# Mutating a minibinder against a Takahashivirus virion protein

The target is a virion protein from Takahashivirus.

Target sequence: MKLSFRAIKESLLNSINTIGTIIFTNERNLYIVGSNGQKLKISDLIVVESEDELNSLTEKIQNKLYLTKDNYKIYIWNGSIFKPITDGSNSKKRETITPLKGQSSFTVPFSFNTGGSLKIYRNGVFQDLNIDYTEDQNTNSILLKTPTDDDEIFTLIID

Starting binder sequence: SGMYDVDIEKIPGGRLRVTIDDLDKNENVIRVVEFQVPASMPIMDVMDLAMDVIDGIEAIKKALQ

In silico complex, binder last:
């Protein structure tokens, strides 16, 4: 389980519009991207140990954010329910994998849509879709033009 | 003025792994820093520490221009 955030200067705040993105600025302001790209400034983050503790709270404060430490999920109390914000709404899916030597394909460890939403870096070098690799949505995998060698590191990103 | 992604991950032994990736405008990703802190460290302090590291990276970049 990861807690992920985008780190930017405040002046770049309007460049981040993907719903559910957590932003922490150099100025030390915390935001979450809501509907229509609105940035909700978070003045307080209430930390609890688990979802069980979260649901057991006797006082629930509207429009406050809550973090469960056991799984790094973030919720907002909307007056009626704790609505999860960071599960599939985290704007960044990023994983680093080290395939075995000689692989011509590997499974992506998260769901993706074909057509270029997935960005791939091979040993830090950006790879070109349909030149260096192809996508297979049926198997949730990629197919490499050149098989893997020893100790290669792939970084897989969806923005 | 750069853009970075930060990941805070629970790892065995009561530790957190913090990773910082530099994102340039051409979507190149460079893993700049990886470090560990105790899992008992308050999460806002971990996030602030990550930003301190990023501030240092930015200062070094400016000095090398």
């Amino acid at each position: 389980m990861k807690l992920s955030f985008r780190a930017i200067k405040e002046s770049l705040l309007n460049s981040i519009n993907t719903i559910g993105t957590i932003i922490f600025t150099n100025e030390r302001n915390l935001y979450i991207v809501g509907s229509n790209g609105q940035k909700l400034k978070i003045s307080d983050l209430i930390v609890v140990e688990s979802e069980d503790e979260l649901n057991s709270l006797t006082e629930k404060i509207q429009n406050k954010l809550y973090l469960t430490k056991d799984n790094y999920k973030i919720y907002i109390w909307n007056g009626s329910i704790f609505k999860p914000i960071t599960d599939g709404s985290n704007s960044k899916k990023r994983e680093t994998i080290t395939p075995l030597k000689g692989q011509s394909s590997f499974t992506v460890p998260f769901s993706f849509n074909t057509g270029g939403s997935l960005k791939i870096y091979r040993n830090g070098v950006f790879q070109d879709l349909n030149i260096d690799y192809t996508e297979d949505q049926n198997t949730n995998s990629i197919l490499l033009k050149t098989p893997t060698d020893d100790d290669e590191i792939f970084t897989l990103i969806i923005d | 003025s750069g853009m970075y992604d930060v990941d805070i991950e629970k790892i065995p032994g009561g530790r957190l792994r913090v990773t910082i990736d530099d994102l340039d405008k051409n979507e190149n990703v460079i893993r700049v820093v990886e470090f560990q802190v105790p899992a008992s460290m308050p999460i806002m302090d971990v996030m602030d520490l990550a930003m301190d590291v990023i501030d240092g990276i930015e200062a070094i970049k400016k000095a090398l221009q």

All structures and binding changes described here are computed predictions, not experimental observations.

Design 1. The binder variant Val6→Leu + Asp7→Trp + Ile8→Ser + Leu16→Trp is predicted to be strongly detrimental. In the template (the best design so far, here the starting binder), Val6 and Ile8 of the first strand pair backbone to backbone with target Phe5 and Leu3 and pack against them. Binder Asp7 hydrogen-bonds to target Ser4, and binder Leu16 rests on target Tyr72. The variant cannot be placed reliably on the target. Disturbed packing along the paired strands is a plausible cause, but no single mutation can be blamed.

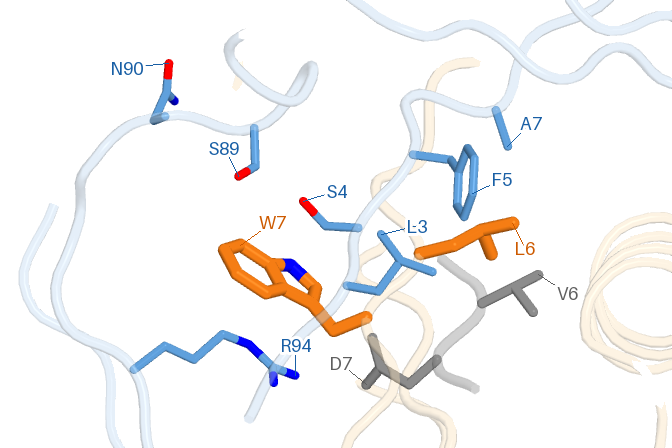
Asp7→Trp and Val6→Leu near target Leu3, Ser4 and Phe5, with old side chains in gray, new ones in orange and target residues in blue. Dashes in these pictures mark polar contacts in a single prediction; a bond that most other predictions lack is treated as absent in the text.

Design 2. Against the template, Asp5→Gly + Val6→Tyr + Glu9→Ser + Asp55→Ala loses heavily on predicted affinity. The mutations remove the acids that form salt bridges from binder position 5 to target Arg6 and Lys92, and from position 55 to target Arg28. They also shorten a side chain lying against target Lys2 and put a bulky ring where valine meets target Phe5. No dependable binding mode emerges, and lost charge pairing, crowding or both could be responsible.

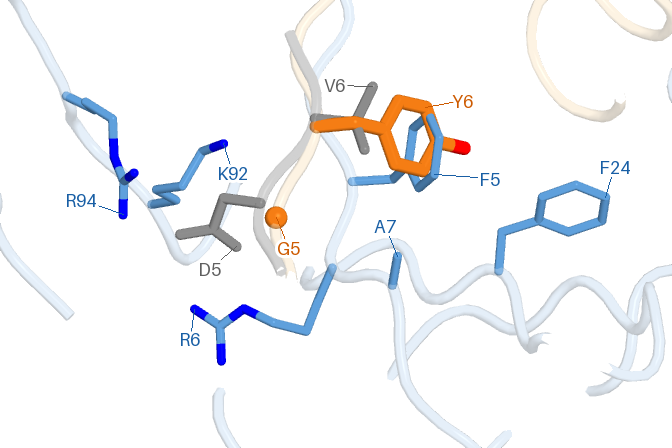
Val6→Tyr and Asp5→Gly, overlaid on the template's pose, near target Phe5, Arg6 and Lys92.

Design 3. If Leu16→Phe goes ahead, the template is expected to be matched as a binder. Both side chains pack against target Tyr72 from the binder's second strand, so an aromatic ring seems to offer no advantage over leucine. A few contacts shift elsewhere, and Leu16 stays.

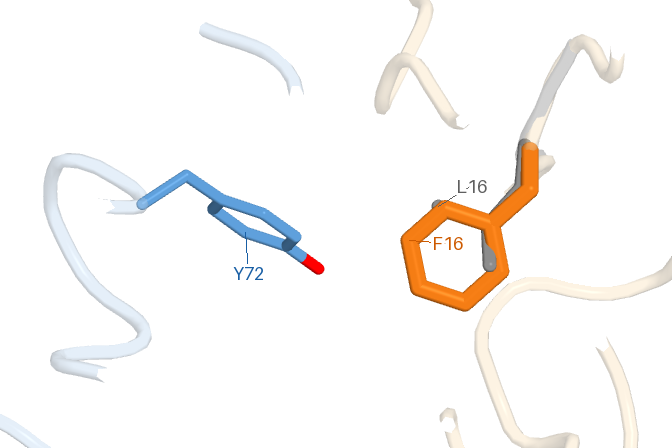
Leu16→Phe beside target Tyr72, with the template overlaid on the variant's pose.

Design 4. Lys10→Tyr leaves the binder's modelled hold on the target about as it was. The lysine, in the first strand, hydrogen-bonds to the backbone of target Lys69 and Asp70 and lies against target Tyr72, whereas the tyrosine only grazes target Met1. Either the lysine's contacts are worth little, or new hydrogen bonds to target Lys119 and Tyr121 from elsewhere in the binder compensate. The template is unchanged.

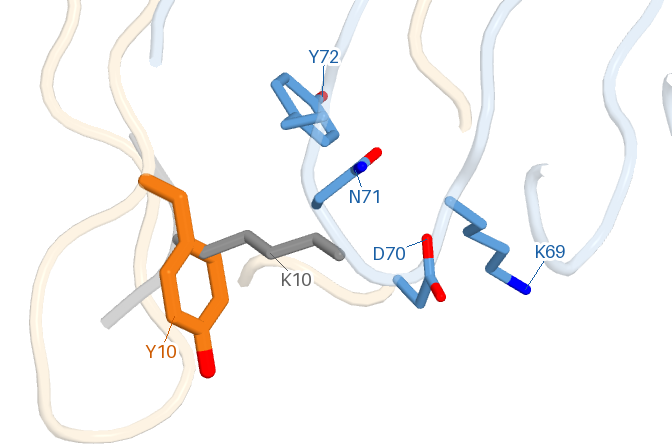
Lys10→Tyr near target Lys69, Asp70 and Tyr72.

Design 5. Given Ala50→Gly, predicted binding stays level. This alanine in the binder's helix only brushes target Phe5, and glycine makes no lasting contact. The methyl group appears to add little, and the mutation is not kept.

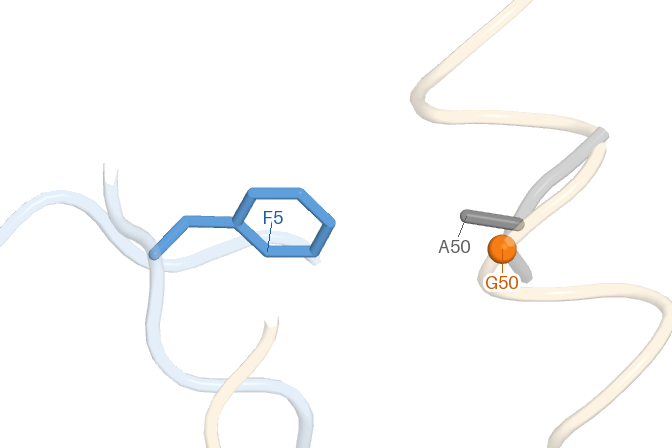
Ala50→Gly near target Phe5.

Design 6. The computed verdict on Tyr4→Gln is that it is inconsequential. Binder residue 4 hydrogen-bonds to target Ala7 from backbone to backbone, and glutamine preserves that bond. A contact made by the main chain can survive a very different side chain, which probably explains the tolerance. Tyr4 stays.

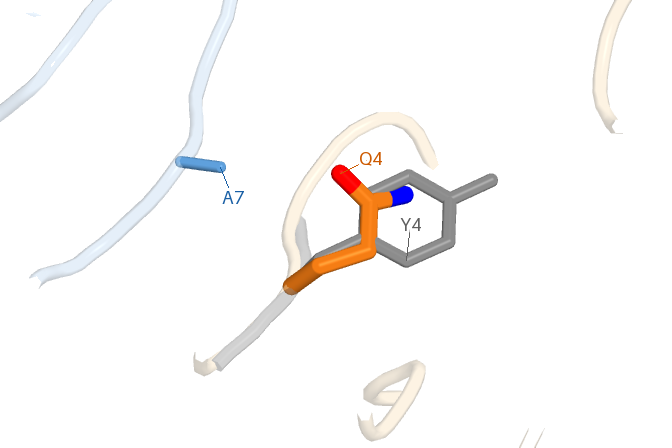
Tyr4→Gln beside target Ala7.

Design 7. Compared with the template, Arg31→Leu loses by a wide margin on predicted affinity. Arg31, in the binder's third strand, has no persistent contact with the target, yet the variant has no reliable bound arrangement. The contacts do not explain this, though the arginine might support the binder's own fold.

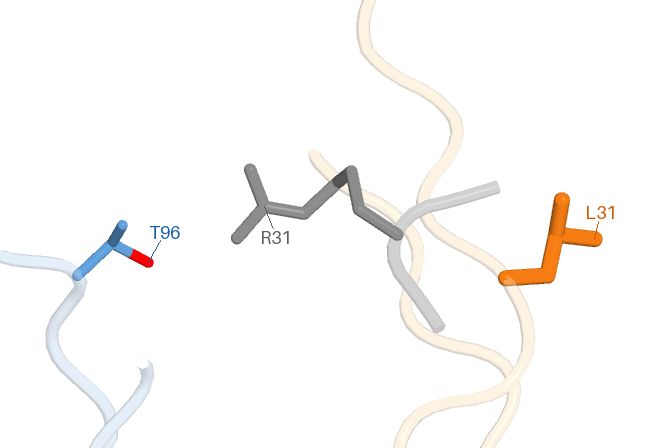
Arg31→Leu, overlaid on the template's pose, near target Thr96.

Design 8. With Asp55→Glu in place, the template is predicted to be outperformed. The aspartate, on the binder's helix, hydrogen-bonds to target Asn26 and forms a salt bridge with target Arg28. Glutamate gives up the hydrogen bond but keeps the bridge, and another appears between binder Asp21 and target Lys92. The longer side chain may meet the arginine more comfortably, and glutamate generally suits a helix better than aspartate does. This design becomes the template.

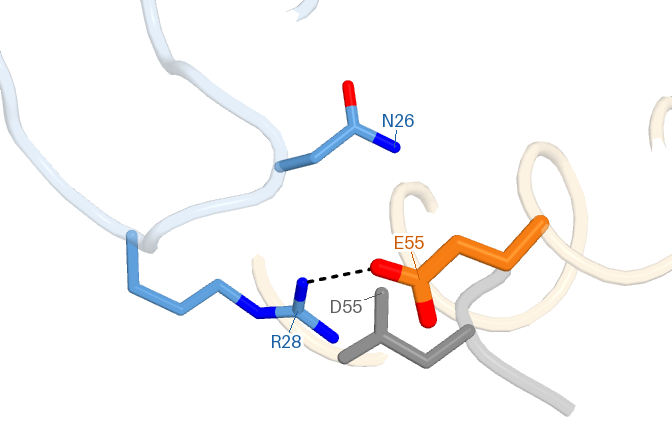
Asp55→Glu beside target Asn26 and Arg28.

Design 9. Lys10→Pro makes the modelled hold on the target tighter. In the current template, the lysine's only steady contact is with target Tyr72. Proline keeps that packing, while the bridge from binder Asp21 to target Lys92 disappears, so added contacts do not account for the gain. Proline may instead stiffen the binder's backbone in a useful shape, which tyrosine at this position could not do. Pro10 is carried forward.

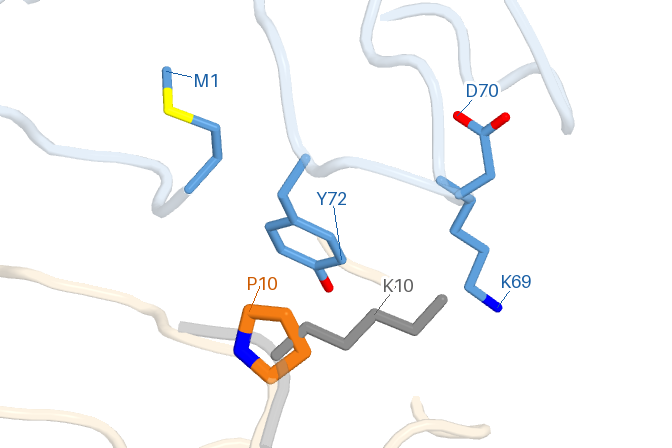
Lys10→Pro near target Met1, Lys69, Asp70 and Tyr72.

Design 10. With Lys62→Glu, computed binding holds steady. Neither side chain engages the target from this site near the end of the binder's helix, which is probably why reversing the charge matters so little. Lys62 stays.

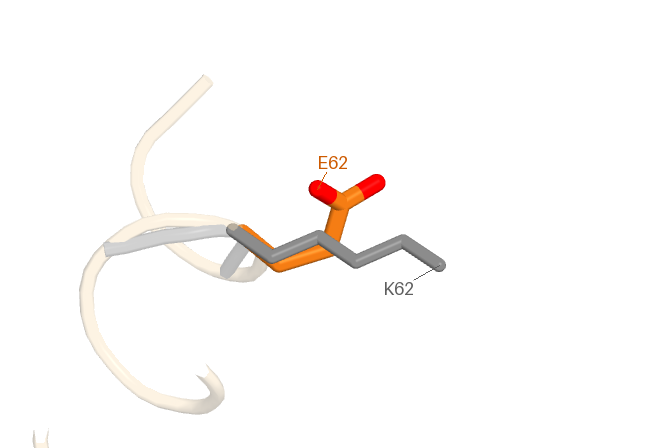
Lys62→Glu, with no target residue close enough to be drawn.

Design 11. The Ile30→Val variant is predicted to be neutral. Both residues make only glancing contact with target Tyr121 from the binder's third strand. Valine is one carbon smaller but still branched and well suited to a strand, so little appears to change. The template keeps Ile30.

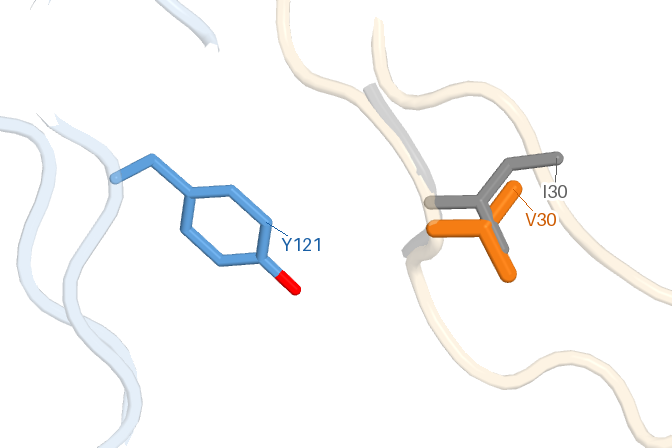
Ile30→Val near target Tyr121.

Design 12. Against the template, Asp22→Glu + Asp48→Asn + Gly56→Glu + Ala63→Leu wins on predicted affinity. Of these binder positions, only 48, on the helix, is in steady contact with the target. Its salt bridge with target Arg28 becomes a hydrogen bond, and the asparagine also packs against target Phe24. A neutral amide may sit more easily than a charge beside that ring, while replacing Gly56 could stabilize the helix. The contributions cannot be separated, and all four mutations enter the template.

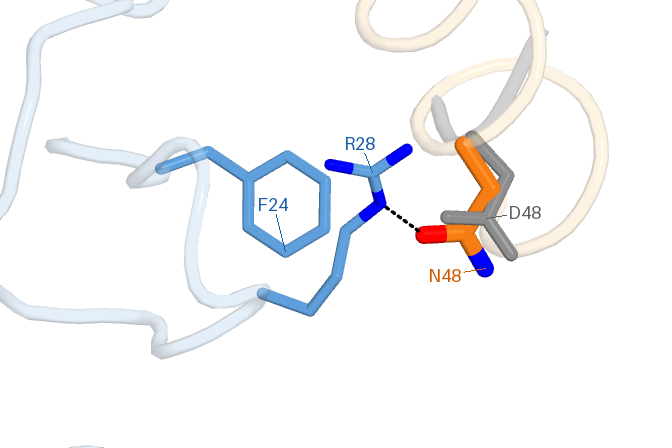
Asp48→Asn beside target Phe24 and Arg28.

Design 13. If Glu34→Asn is made, the variant is expected to bind about as well as the template. On the binder's third strand, a faint touch on target Thr155 gives way to one on target Ile153, and binder Arg17 comes to rest on target Thr96. This peripheral site seems not to need its charge, and the mutation is set aside.

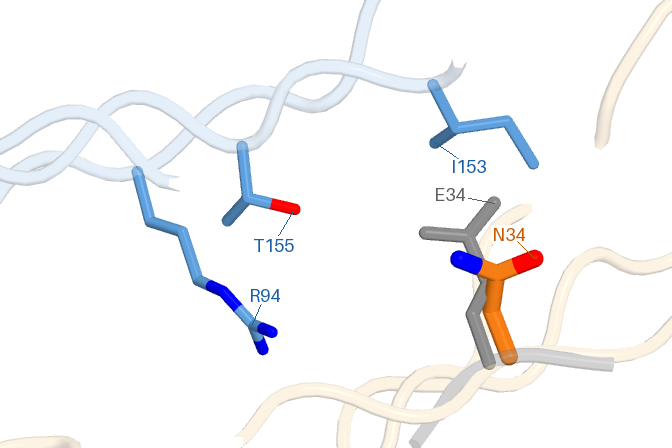
Glu34→Asn near target Arg94, Ile153 and Thr155.

Design 14. Met51→Ala leaves the predicted grip on the target essentially unchanged. The methionine reaches from the binder's helix across target Ala7, Phe24, Thr25, Asn26 and Arg28, whereas alanine touches only Arg28. Binder Ile43 also loses contact with target Leu3, and binder Glu27 gains a hydrogen bond to target Lys92. The contacts do not readily explain the tie, a reminder that a side chain with many neighbours need not be essential. Met51 stays.

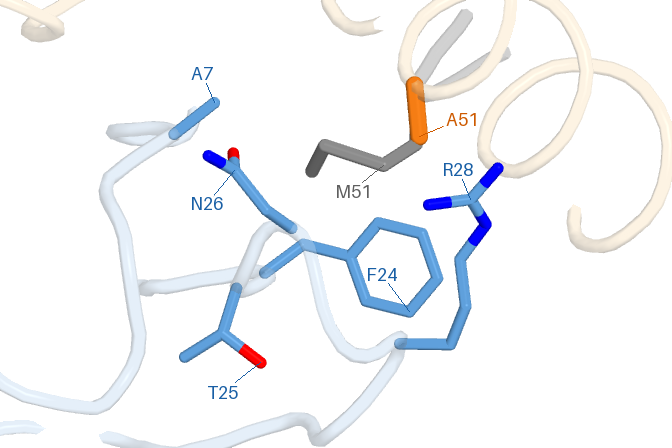
Met51→Ala beside target Ala7, Phe24, Thr25, Asn26 and Arg28.

Design 15. Given Thr19→Trp, modelled binding remains level. The threonine, in the binder's second strand, lies against target Arg94. Tryptophan keeps that contact and extends to target Thr155, while binder Val32 gains a backbone hydrogen bond with target Gly124. There seems to be room for bulk here but no clear reward, and Thr19 is retained.

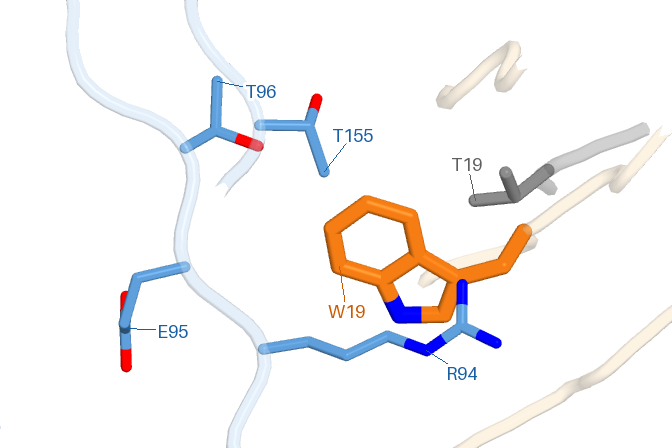
Thr19→Trp near target Arg94, Thr96 and Thr155.

Design 16. The prediction for Ile43→Glu is that it is severely detrimental. From the binder's helix, the isoleucine nestles among target Leu3, Leu45, Leu67 and Tyr72. With glutamate, the binder finds no convincing position on the target. The likely reason is that a charged group would have to shed its water in this hydrophobic patch with no opposite charge to pair with. Ile43 stays.

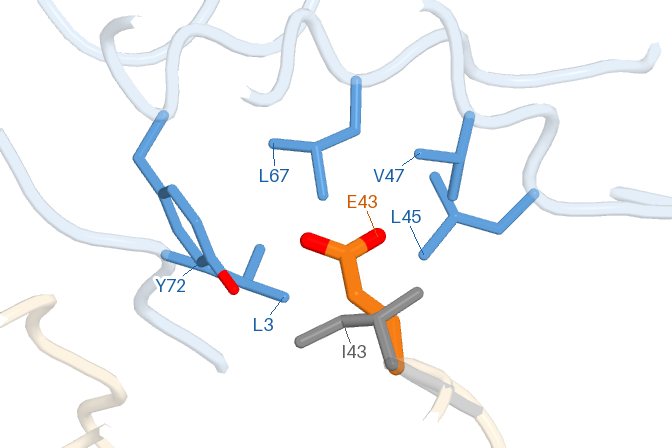
Ile43→Glu, overlaid on the template's pose, among target Leu3, Leu45, Val47, Leu67 and Tyr72.

Design 17. Set against the template, Tyr4→Phe ties on predicted affinity. The backbone hydrogen bond to target Ala7 survives the loss of the hydroxyl group. As with glutamine at this position, the main chain appears to do the work, and the template is unchanged.

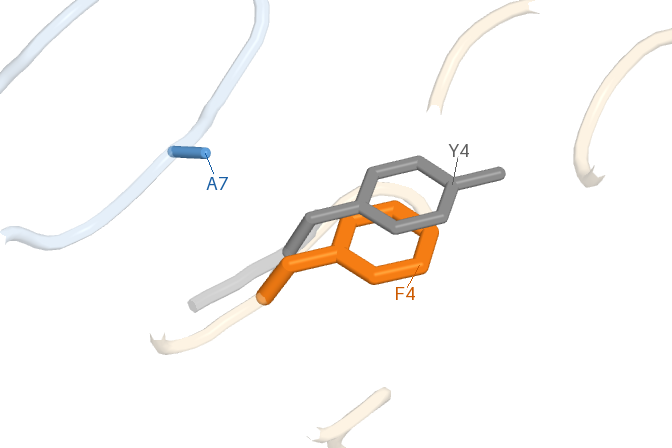
Tyr4→Phe beside target Ala7.

The best design overall is design 12, which carries Lys10→Pro + Asp22→Glu + Asp48→Asn + Asp55→Glu + Gly56→Glu + Ala63→Leu. It is predicted to bind far better than the starting binder, with a confidently modelled interface.

Final binder sequence: SGMYDVDIEPIPGGRLRVTIDELDKNENVIRVVEFQVPASMPIMDVMNLAMDVIEEIEAIKKLLQ

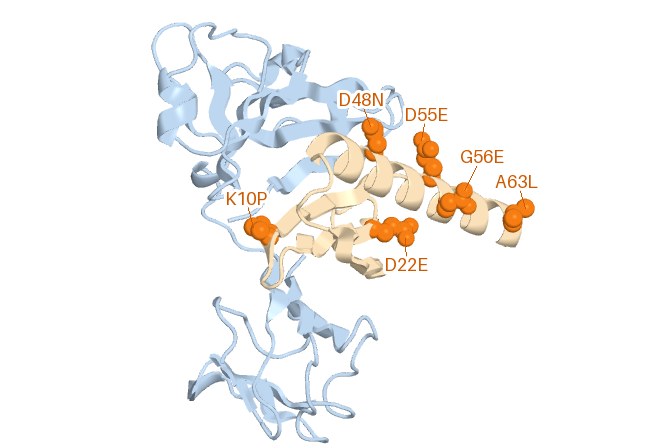
The final complex, with the target in pale blue, the binder in pale orange and side chains that differ from the start as orange spheres.

Against this target, the predictions favor a binder strand that pairs through positions 4, 6 and 8 with target Ala7, Phe5 and Leu3. Position 4 accepts varied side chains, while the best design keeps branched hydrophobic ones at 6 and 8. Its acidic Asp5 and Asp7 pair with target Arg6, Lys2 and Arg94. Beside target Tyr72, proline is preferred at binder position 10, and leucine or phenylalanine serves at 16.

On the binder's helix, the predictions favor a hydrophobic residue at 43, with Met44 and Met47 extending the cover over target Leu3, Phe5, Phe24 and Leu45. Target Arg28 is met by polar binder side chains: glutamate in preference to aspartate at 55, aspartate at 52, and asparagine at 48, the last tested only alongside other mutations. Binder positions 19, 30, 34, 50, 51 and 62 tolerate the substitutions tried, without predicted gain. The changes to avoid are a negative charge at 43, leucine in place of Arg31, and rewriting several contact residues of the first strand at once.